The target is a universal stress protein family protein from Actinomycetes.

Target sequence: MTVVIGYFGGPEGKAALHHGAMEAQNHGQRLVVVDATPTTGSDSDALRQLDHGGIEYQLHEARLPDPAENVLQAAQEHSASLIVIGLRHRSPVGKLLLGSHAQRVLLEADVPVLAVKSPPSATTG

Starting nanobody, numbered sequentially along the chain: QVQLQESGGGLVQAGGSLRLSCAASGSDISISIVTWYRQAPGKQREWVATMNFNGKAFYASSVEGRFTLSRDNAKNTVYLQMNSLKPEDTAVYYCNLFDPYGDYWGQGTQVTVSS

The predicted pose of the binder on its target:
Amino acid sequence: MTVVIGYFGGPEGKAALHHGAMEAQNHGQRLVVVDATPTTGSDSDALRQLDHGGIEYQLHEARLPDPAENVLQAAQEHSASLIVIGLRHRSPVGKLLLGSHAQRVLLEADVPVLAVKSPPSATTG
Amino acid sequence: QVQLQESGGGLVQAGGSLRLSCAASGSDISISIVTWYRQAPGKQREWVATMNFNGKAFYASSVEGRFTLSRDNAKNTVYLQMNSLKPEDTAVYYCNLFDPYGDYWGQGTQVTVSS
């Protein structure tokens, strides 16, 4: 069984990384991470935290210009049983806008998608 | 609001021991990745040790065998036991907590190891 994480960056992307890693480790599943951020790289702080925690994962090279397509293609290539993505949390009044990449993954995936919301951003100085 | 309180730093002679604590509120360490970093004057912050959310601990090679992580879930606290301390271990030690919703930093605690 394989969990594919679509990492689009930001707090919601970190939430997806954590949830997907915990899901895979708790159920003995293989973990694949698609780093689909605008500046693709393996040395993001979130990925380093997984590395330092001894969490094994395969980094899927983003070969396509569309971040969502990279996630969908990775899920097919690795025979994923689950895709995990983050949703940007909107204001408490409930107005939710899906990012275009998250929306596309939700509409086009052939497997279950776990969509993880980050908590509202705290006001920081 | 997640808050981290580091404590246990101080001045110690080489060969001595200290135990650092990272007490969390507003987050559950039992489902978090907790990492200690350190930063010496004029150097970049470096990884020291990480406790995974399943309770397993991992160490940088420079401290393996001398430092030990543990946690007390009832107190929501992670401990770093530092034995056989060397002057090179002198640094500000920072706790980072990565939970399902984000990551958070403590303010740091000074460890000074005199020769």
């Amino acid at each position: 069984m394989t969990v594919v994480i679509g990492y689009f960056g930001g707090p919601e992307g970190k939430a997806a990384l954590h949830h997907g890693a915990m899901e895979a480790q708790n159920h003995g599943q293989r973990l694949v991470v698609v780093d689909a951020t605008p500046t693709t790289g393996s040395d993001s702080d979130a990925l380093r935290q997984l590395d330092h925690g001894g969490i094994e994962y395969q980094l899927h090279e983003a070969r396509l210009p569309d971040p969502a397509e990279n996630v969908l293609q990775a899920a097919q290539e690795h025979s994923a049983s689950l895709i995990v993505i983050g949703l940007r949390h909107r204001s408490p009044v409930g107005k939710l806008l899906l990012g275009s990449h998250a929306q596309r993954v939700l509409l086009e995936a052939d497997v279950p998608v776990l969509a993880v919301k980050s908590p509202p951003s705290a006001t920081t100085g | 609001q997640v808050q981290l309180q580091e404590s246990g730093g101080g001045l110690v002679q080489a060969g001595g021991s200290l135990r650092l604590s990272c007490a969390a509120s507003g987050s559950d360490i039992s489902i978090s990745i907790v990492t200690w970093y350190r930063q010496a004057p004029g150097k970049q912050r470096e990884w020291v040790a990480t406790m995974n959310f399943n309770g397993k601990a991992f160490y940088a090679s420079s401290v393996e065998g001398r430092f030990t992580l543990s946690r007390d879930n009832a107190k929501n606290t992670v401990y770093l036991q530092m034995n056989s301390l060397k002057p090179e271990d002198t640094a500000v030690y920072y706790c980072n907590l990565f939970d399902p919703y984000g990551d958070y930093w403590g303010q740091g605690t000074q460890v000074t190891v005199s020769s």

Every structure and binding outcome here comes from computation rather than experiment.

The first round, p.Ile33Arg/p.Tyr101Phe, comes out far behind the starting design in the prediction. Ile33 in CDR1 grazes target His18, Gln49, Leu50 and Ile55, while Tyr101 in CDR3 rests on target Pro119. The variant has no reliable placement, perhaps because a long, charged arginine suits that partly nonpolar patch poorly.

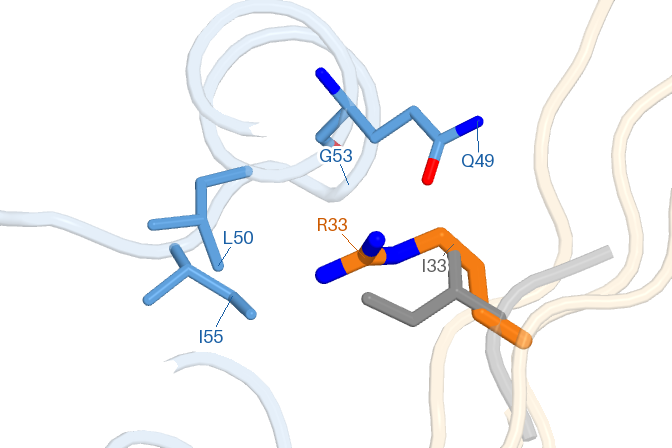
The p.Ile33Arg swap near target Gln49, Leu50 and Ile55, with old side chains gray, new ones orange and target residues blue. Dashes in these pictures mark polar contacts in a single prediction; the text counts only contacts that most of the models share.

Next, p.Ile33Thr/p.Phe98Tyr also lands far behind in the prediction. Phe98 in CDR3 lies against target Lys14, His18 and Gln49, and its backbone hydrogen-bonds to that histidine. Both swaps add hydroxyls, which can be costly to bury, but no dependable complex emerges to check this.

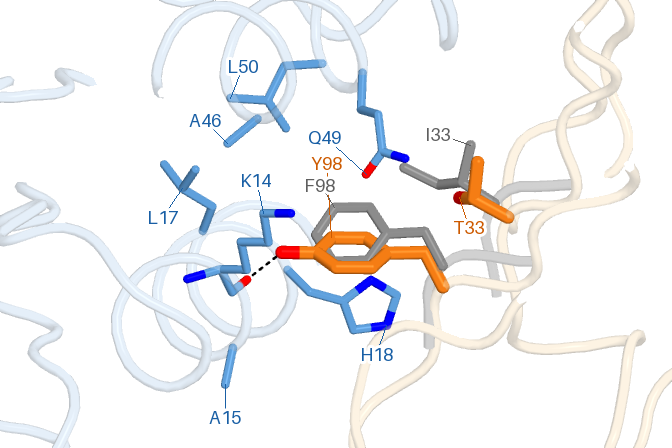
The p.Ile33Thr/p.Phe98Tyr swaps near target Lys14, His18 and Gln49.

With p.Phe53Gly/p.Phe58Leu/p.Asn96Val/p.Phe98Tyr, the prediction puts the variant far behind. In CDR2, Phe53 covers target Ala21, Met22, Gln25 and Ile55, and Phe58 lies over target Gly53 and Gly54. Both rings go, as does the Asn96 amide that hydrogen-bonds to target Gln49. Any of these losses could explain why the binder finds no settled position.

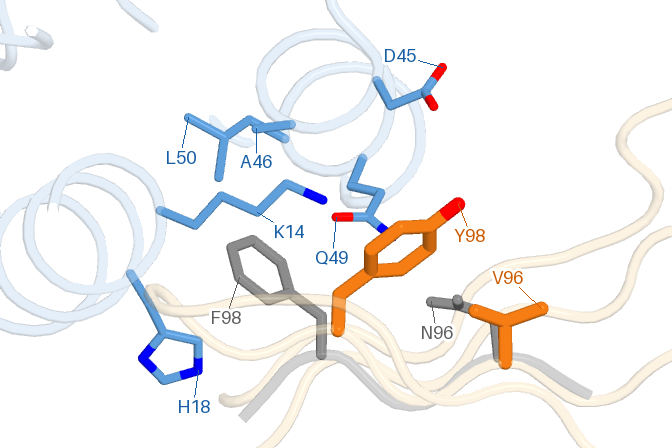
The p.Asn96Val/p.Phe98Tyr swaps overlaid on the earlier pose, near target His18 and Gln49.

The round with p.Ser32Leu/p.Thr50Arg/p.Phe98Asp/p.Pro100Lys comes out far behind in the prediction. The binder's Ser32 brushes target His18, Pro100 leans on it, and Thr50 sits against target His52 and Gly53. Placing charges where uncharged side chains were packed plausibly disrupts the fit, and the resulting pose is uncertain.

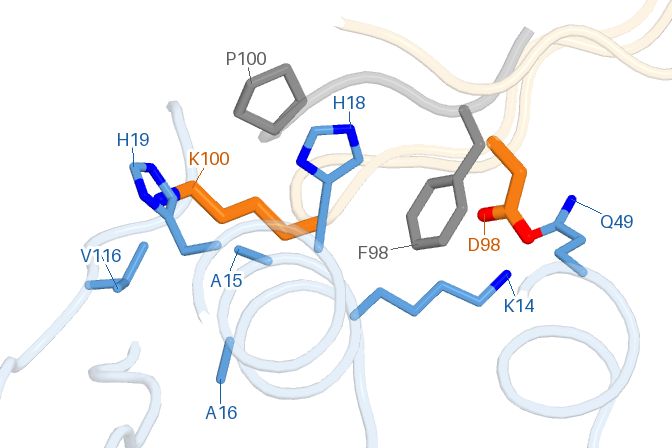
The p.Phe98Asp/p.Pro100Lys swaps overlaid on the earlier pose, near target Lys14, His18 and His19.

For p.Asn54Asp/p.Phe58Tyr/p.Phe98His/p.Pro100Ser, the predicted result is again far behind. The binder's Asn54 only skims target Gln25, so the more consequential change may be the smaller, more polar ring at 98. Without a trustworthy pose, the swaps cannot be judged separately.

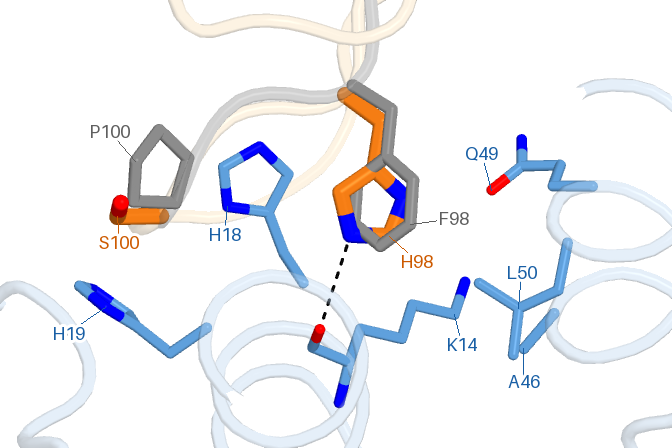
The p.Phe98His/p.Pro100Ser swaps near target Lys14, His18 and Gln49.

The pair p.Asn52Leu/p.Phe98His falls far behind in the prediction. Asn52 in CDR2 hydrogen-bonds to target Gln25 and the backbone of target Gly53, which a leucine side chain cannot do. That loss, the histidine or both may leave the placement unresolved.

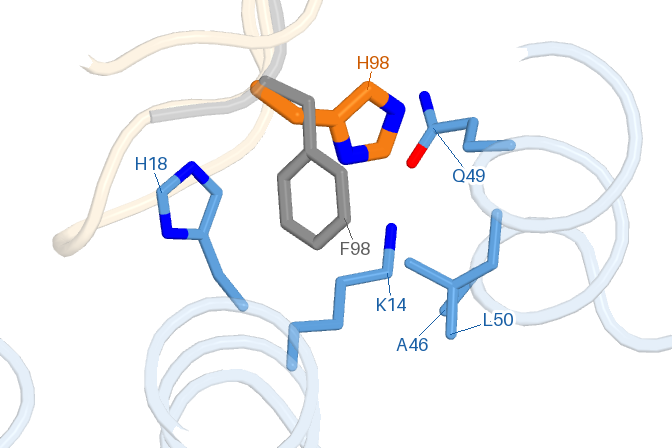
The p.Phe98His swap overlaid on the earlier pose, near target His18, Gln49 and Leu50.

Then p.Phe98Trp/p.Tyr101Arg comes out ahead in the prediction and becomes the best design so far. Trp98 keeps the phenylalanine's contacts, reaches target Leu17 and Leu50, and hydrogen-bonds to the backbone of target Lys14. Arg101 rests on target Pro119 as tyrosine did. The indole, with its broad face and donor nitrogen, likely fills the space between the target's helices better, although the swaps are not tested apart.

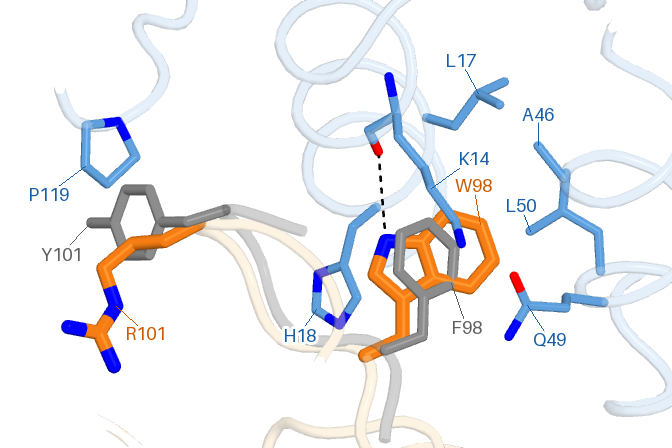
The p.Phe98Trp/p.Tyr101Arg swaps with target Lys14, Leu17, Leu50 and Pro119.

On that new base, p.Ile31Val/p.Ser32Tyr/p.Asn52Arg/p.Arg101Lys ends far behind in the prediction. The binder's Ile31 touches target Met22 and hydrogen-bonds through its backbone to target His18. Valine shortens its reach, while Tyr32 and Arg52 add bulk near target His18 and Gly53, respectively. Crowding is possible, but the modelled complex is too uncertain to tell.

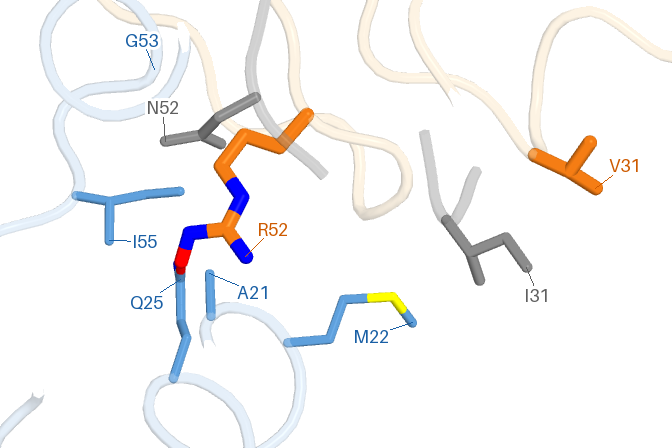
The p.Ile31Val/p.Asn52Arg swaps near target Met22, Gln25 and Gly53.

The prediction places p.Phe53Pro/p.Asn96Asp far behind the best design so far. Asp96 retains the hydrogen bond to target Gln49, but Pro53 makes no lasting contact where phenylalanine covered target Ala21, Met22, Gln25 and Ile55. Losing that largely hydrophobic packing is the likelier cause, though the new charge may contribute.

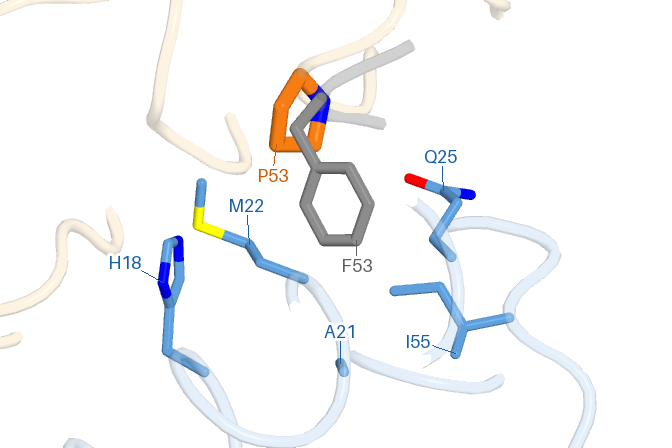
The p.Phe53Pro swap near target Ala21, Met22, Gln25 and Ile55.

The combination p.Asn54Leu/p.Trp98Leu/p.Arg101Tyr/p.Asp103Ser trails far behind in the prediction. Leu98 holds only target Gln49, giving up the tryptophan's hydrogen bonds and wider packing, and Ser103 loses aspartate's salt bridge to target Lys14. Binder positions 54 and 101 keep their partners, so the cost probably lies in the weakened grip around that lysine.

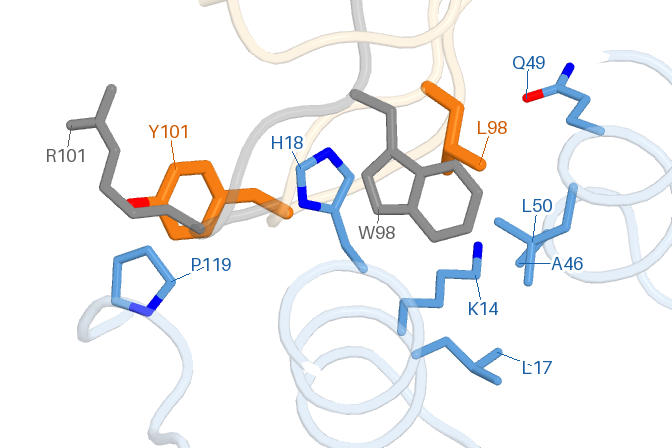
The p.Trp98Leu/p.Arg101Tyr swaps with target Lys14, Leu17, Gln49 and Pro119.

With p.Asn54Phe/p.Phe58Tyr/p.Pro100Asn/p.Asp103Phe, the variant comes out ahead in the prediction, and all these swaps carry forward. Phe103 trades the salt bridge for packing across target Lys14, Asp45, Ala46 and Gln49. Tyr58 extends to target His52, Phe54 stays on target Gln25, and Asn100 sits more loosely than proline by target His18. Framework Tyr37 gains a hydrogen bond to target Gln49, while Trp98 loses its backbone bond to target His18. The added packing seems to outweigh the losses.

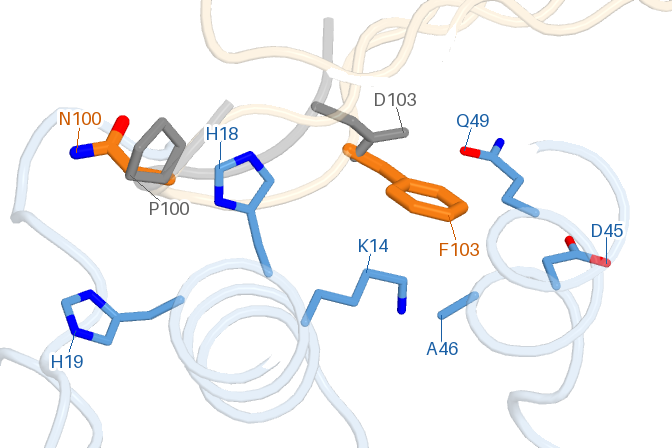
The p.Pro100Asn/p.Asp103Phe swaps near target Lys14, His18, Asp45 and Gln49.

In the following round, p.Thr35Pro/p.Tyr58Phe comes out far behind in the prediction. The binder's Phe58 keeps target Gly53 and Gly54 but loses target His52, and Pro35 grazes target Gln49 as threonine did. These small changes hardly explain the drop; proline may strain the binder's own strand.

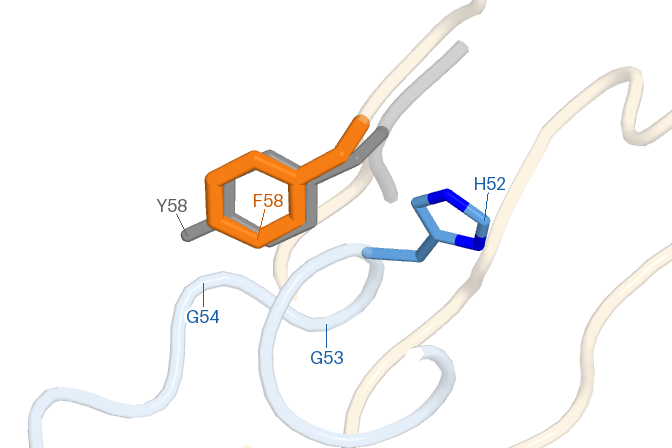
The p.Tyr58Phe swap beside target His52, Gly53 and Gly54.

The swaps p.Phe103Leu/p.Tyr104Thr leave the design far behind in the prediction. Leu103 touches only target Lys14, and Thr104 loses tyrosine's faint contact with target Thr123. The binder's Trp98 also stops packing on that lysine, and Tyr58 slips off target His52. Leucine may fall short by offering neither broad coverage nor a polar bond.

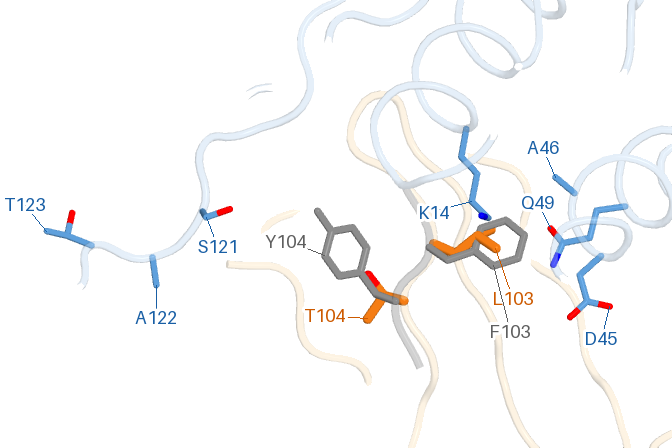
The p.Phe103Leu/p.Tyr104Thr swaps with target Lys14, Asp45, Gln49 and Thr123.

Now p.Ile33Met/p.Phe103Ser moves ahead in the prediction, giving a new best design so far. Flexible, uncharged Met33 packs against target Gln49 and Ile55, which isoleucine only grazed. Ser103 covers less surface but hydrogen-bonds to target Lys14. Target Met22 now meets the binder's Phe54 instead of Ile31 and Phe53. Serine at 103 earlier appeared in a losing variant that lacked Trp98, so its value may depend on its neighbors.

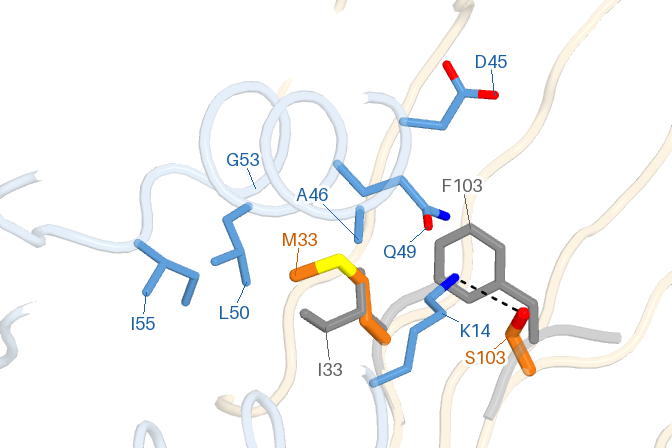
The p.Ile33Met/p.Phe103Ser swaps near target Lys14, Gln49 and Ile55.

Trying p.Asn52Met/p.Trp98Phe puts the variant far behind in the prediction, with no convincing pose. The swaps remove the side chains that hydrogen-bond to the backbones of target Gly53 and Lys14. Since Phe98 supports a pose in the starting design, the smaller ring is probably not the whole explanation.

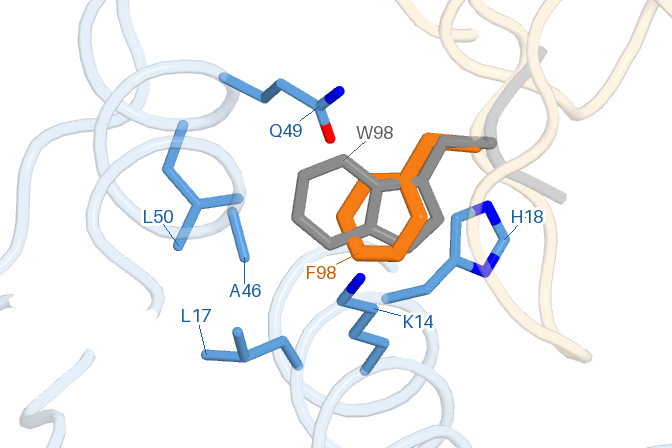
The p.Trp98Phe swap near target Lys14, Leu17 and Leu50.

The round with p.Ser103Asn/p.Tyr104Pro comes out behind in the prediction. Asn103 preserves the hydrogen bond to target Lys14, but Pro104 loses tyrosine's light touch on target Pro119. The binder's Arg101 also leaves that proline, and Met33 leaves target Ile55, suggesting that Pro104 may reshape CDR3 and shift the fit.

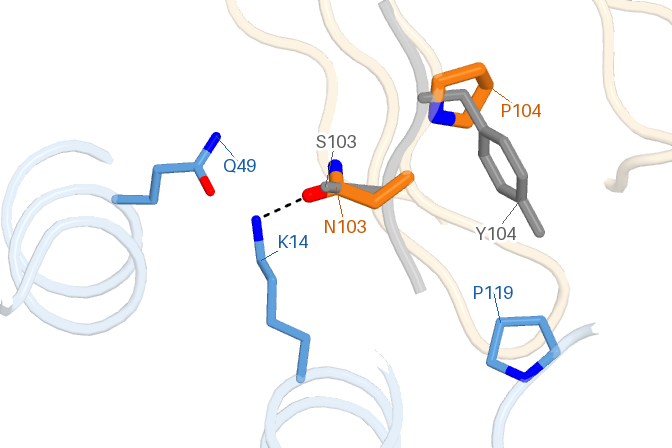
The p.Ser103Asn/p.Tyr104Pro swaps with target Lys14, Gln49 and Pro119.

For p.Met33Arg/p.Phe54Tyr/p.Tyr58Ile/p.Asn96Asp, the design comes out far behind in the prediction and cannot be placed reliably. Arg33 and Asp96 put charges where neutral residues met target Gln49. Tyr54 adds a hydroxyl near target Met22, Gln25 and Ile55, and Ile58 removes the flat ring over the target's glycines. Each could plausibly hurt.

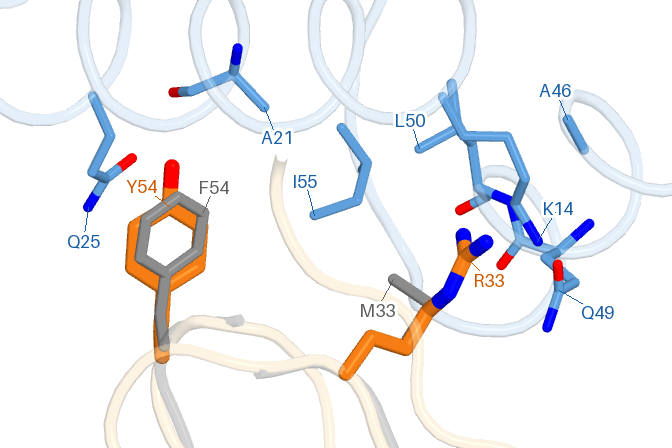
The p.Met33Arg/p.Phe54Tyr swaps overlaid on the earlier pose, near target Gln25, Gln49 and Ile55.

The best design overall carries p.Ile33Met/p.Asn54Phe/p.Phe58Tyr/p.Phe98Trp/p.Pro100Asn/p.Tyr101Arg/p.Asp103Ser and comes out far ahead of the start, with a confidently predicted interface.

Final sequence: QVQLQESGGGLVQAGGSLRLSCAASGSDISISMVTWYRQAPGKQREWVATMNFFGKAYYASSVEGRFTLSRDNAKNTVYLQMNSLKPEDTAVYYCNLWDNRGSYWGQGTQVTVSS

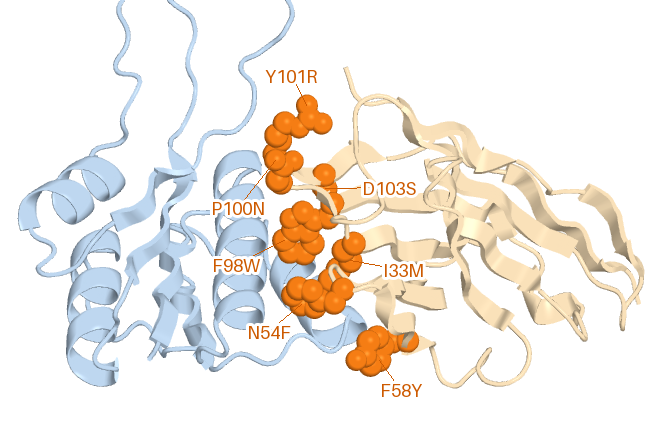
The whole final complex, with the target pale blue, the binder pale orange and the changed side chains as orange spheres.

Against this target, the predictions favor broad packing secured by a few hydrogen bonds. Tryptophan suits binder position 98, spanning target Lys14, Leu17, Ala46, Gln49 and Leu50. Hydrophobic Met33, Phe53 and Phe54 gather around target Ile55, with the rings reaching the helix that bears Ala21 and Met22. Tyr58, Thr50 and framework Trp47 cover the target's His52 to Gly54 stretch.

For polar contacts, the predictions favor Asn52 at the target's Gly53 backbone, Asn96 and Tyr37 at target Gln49, and the Ile31 backbone at target His18. Target Lys14 does not require a salt bridge: phenylalanine and serine at binder position 103 each feature in a step ahead.

The predictions disfavor variants with smaller or more polar residues at binder position 98, a replaced Asn52 or Phe53, charges at 33, 50 or 96, or new prolines at 35 or 104. Because every swap comes with others, these preferences are inferences from combinations.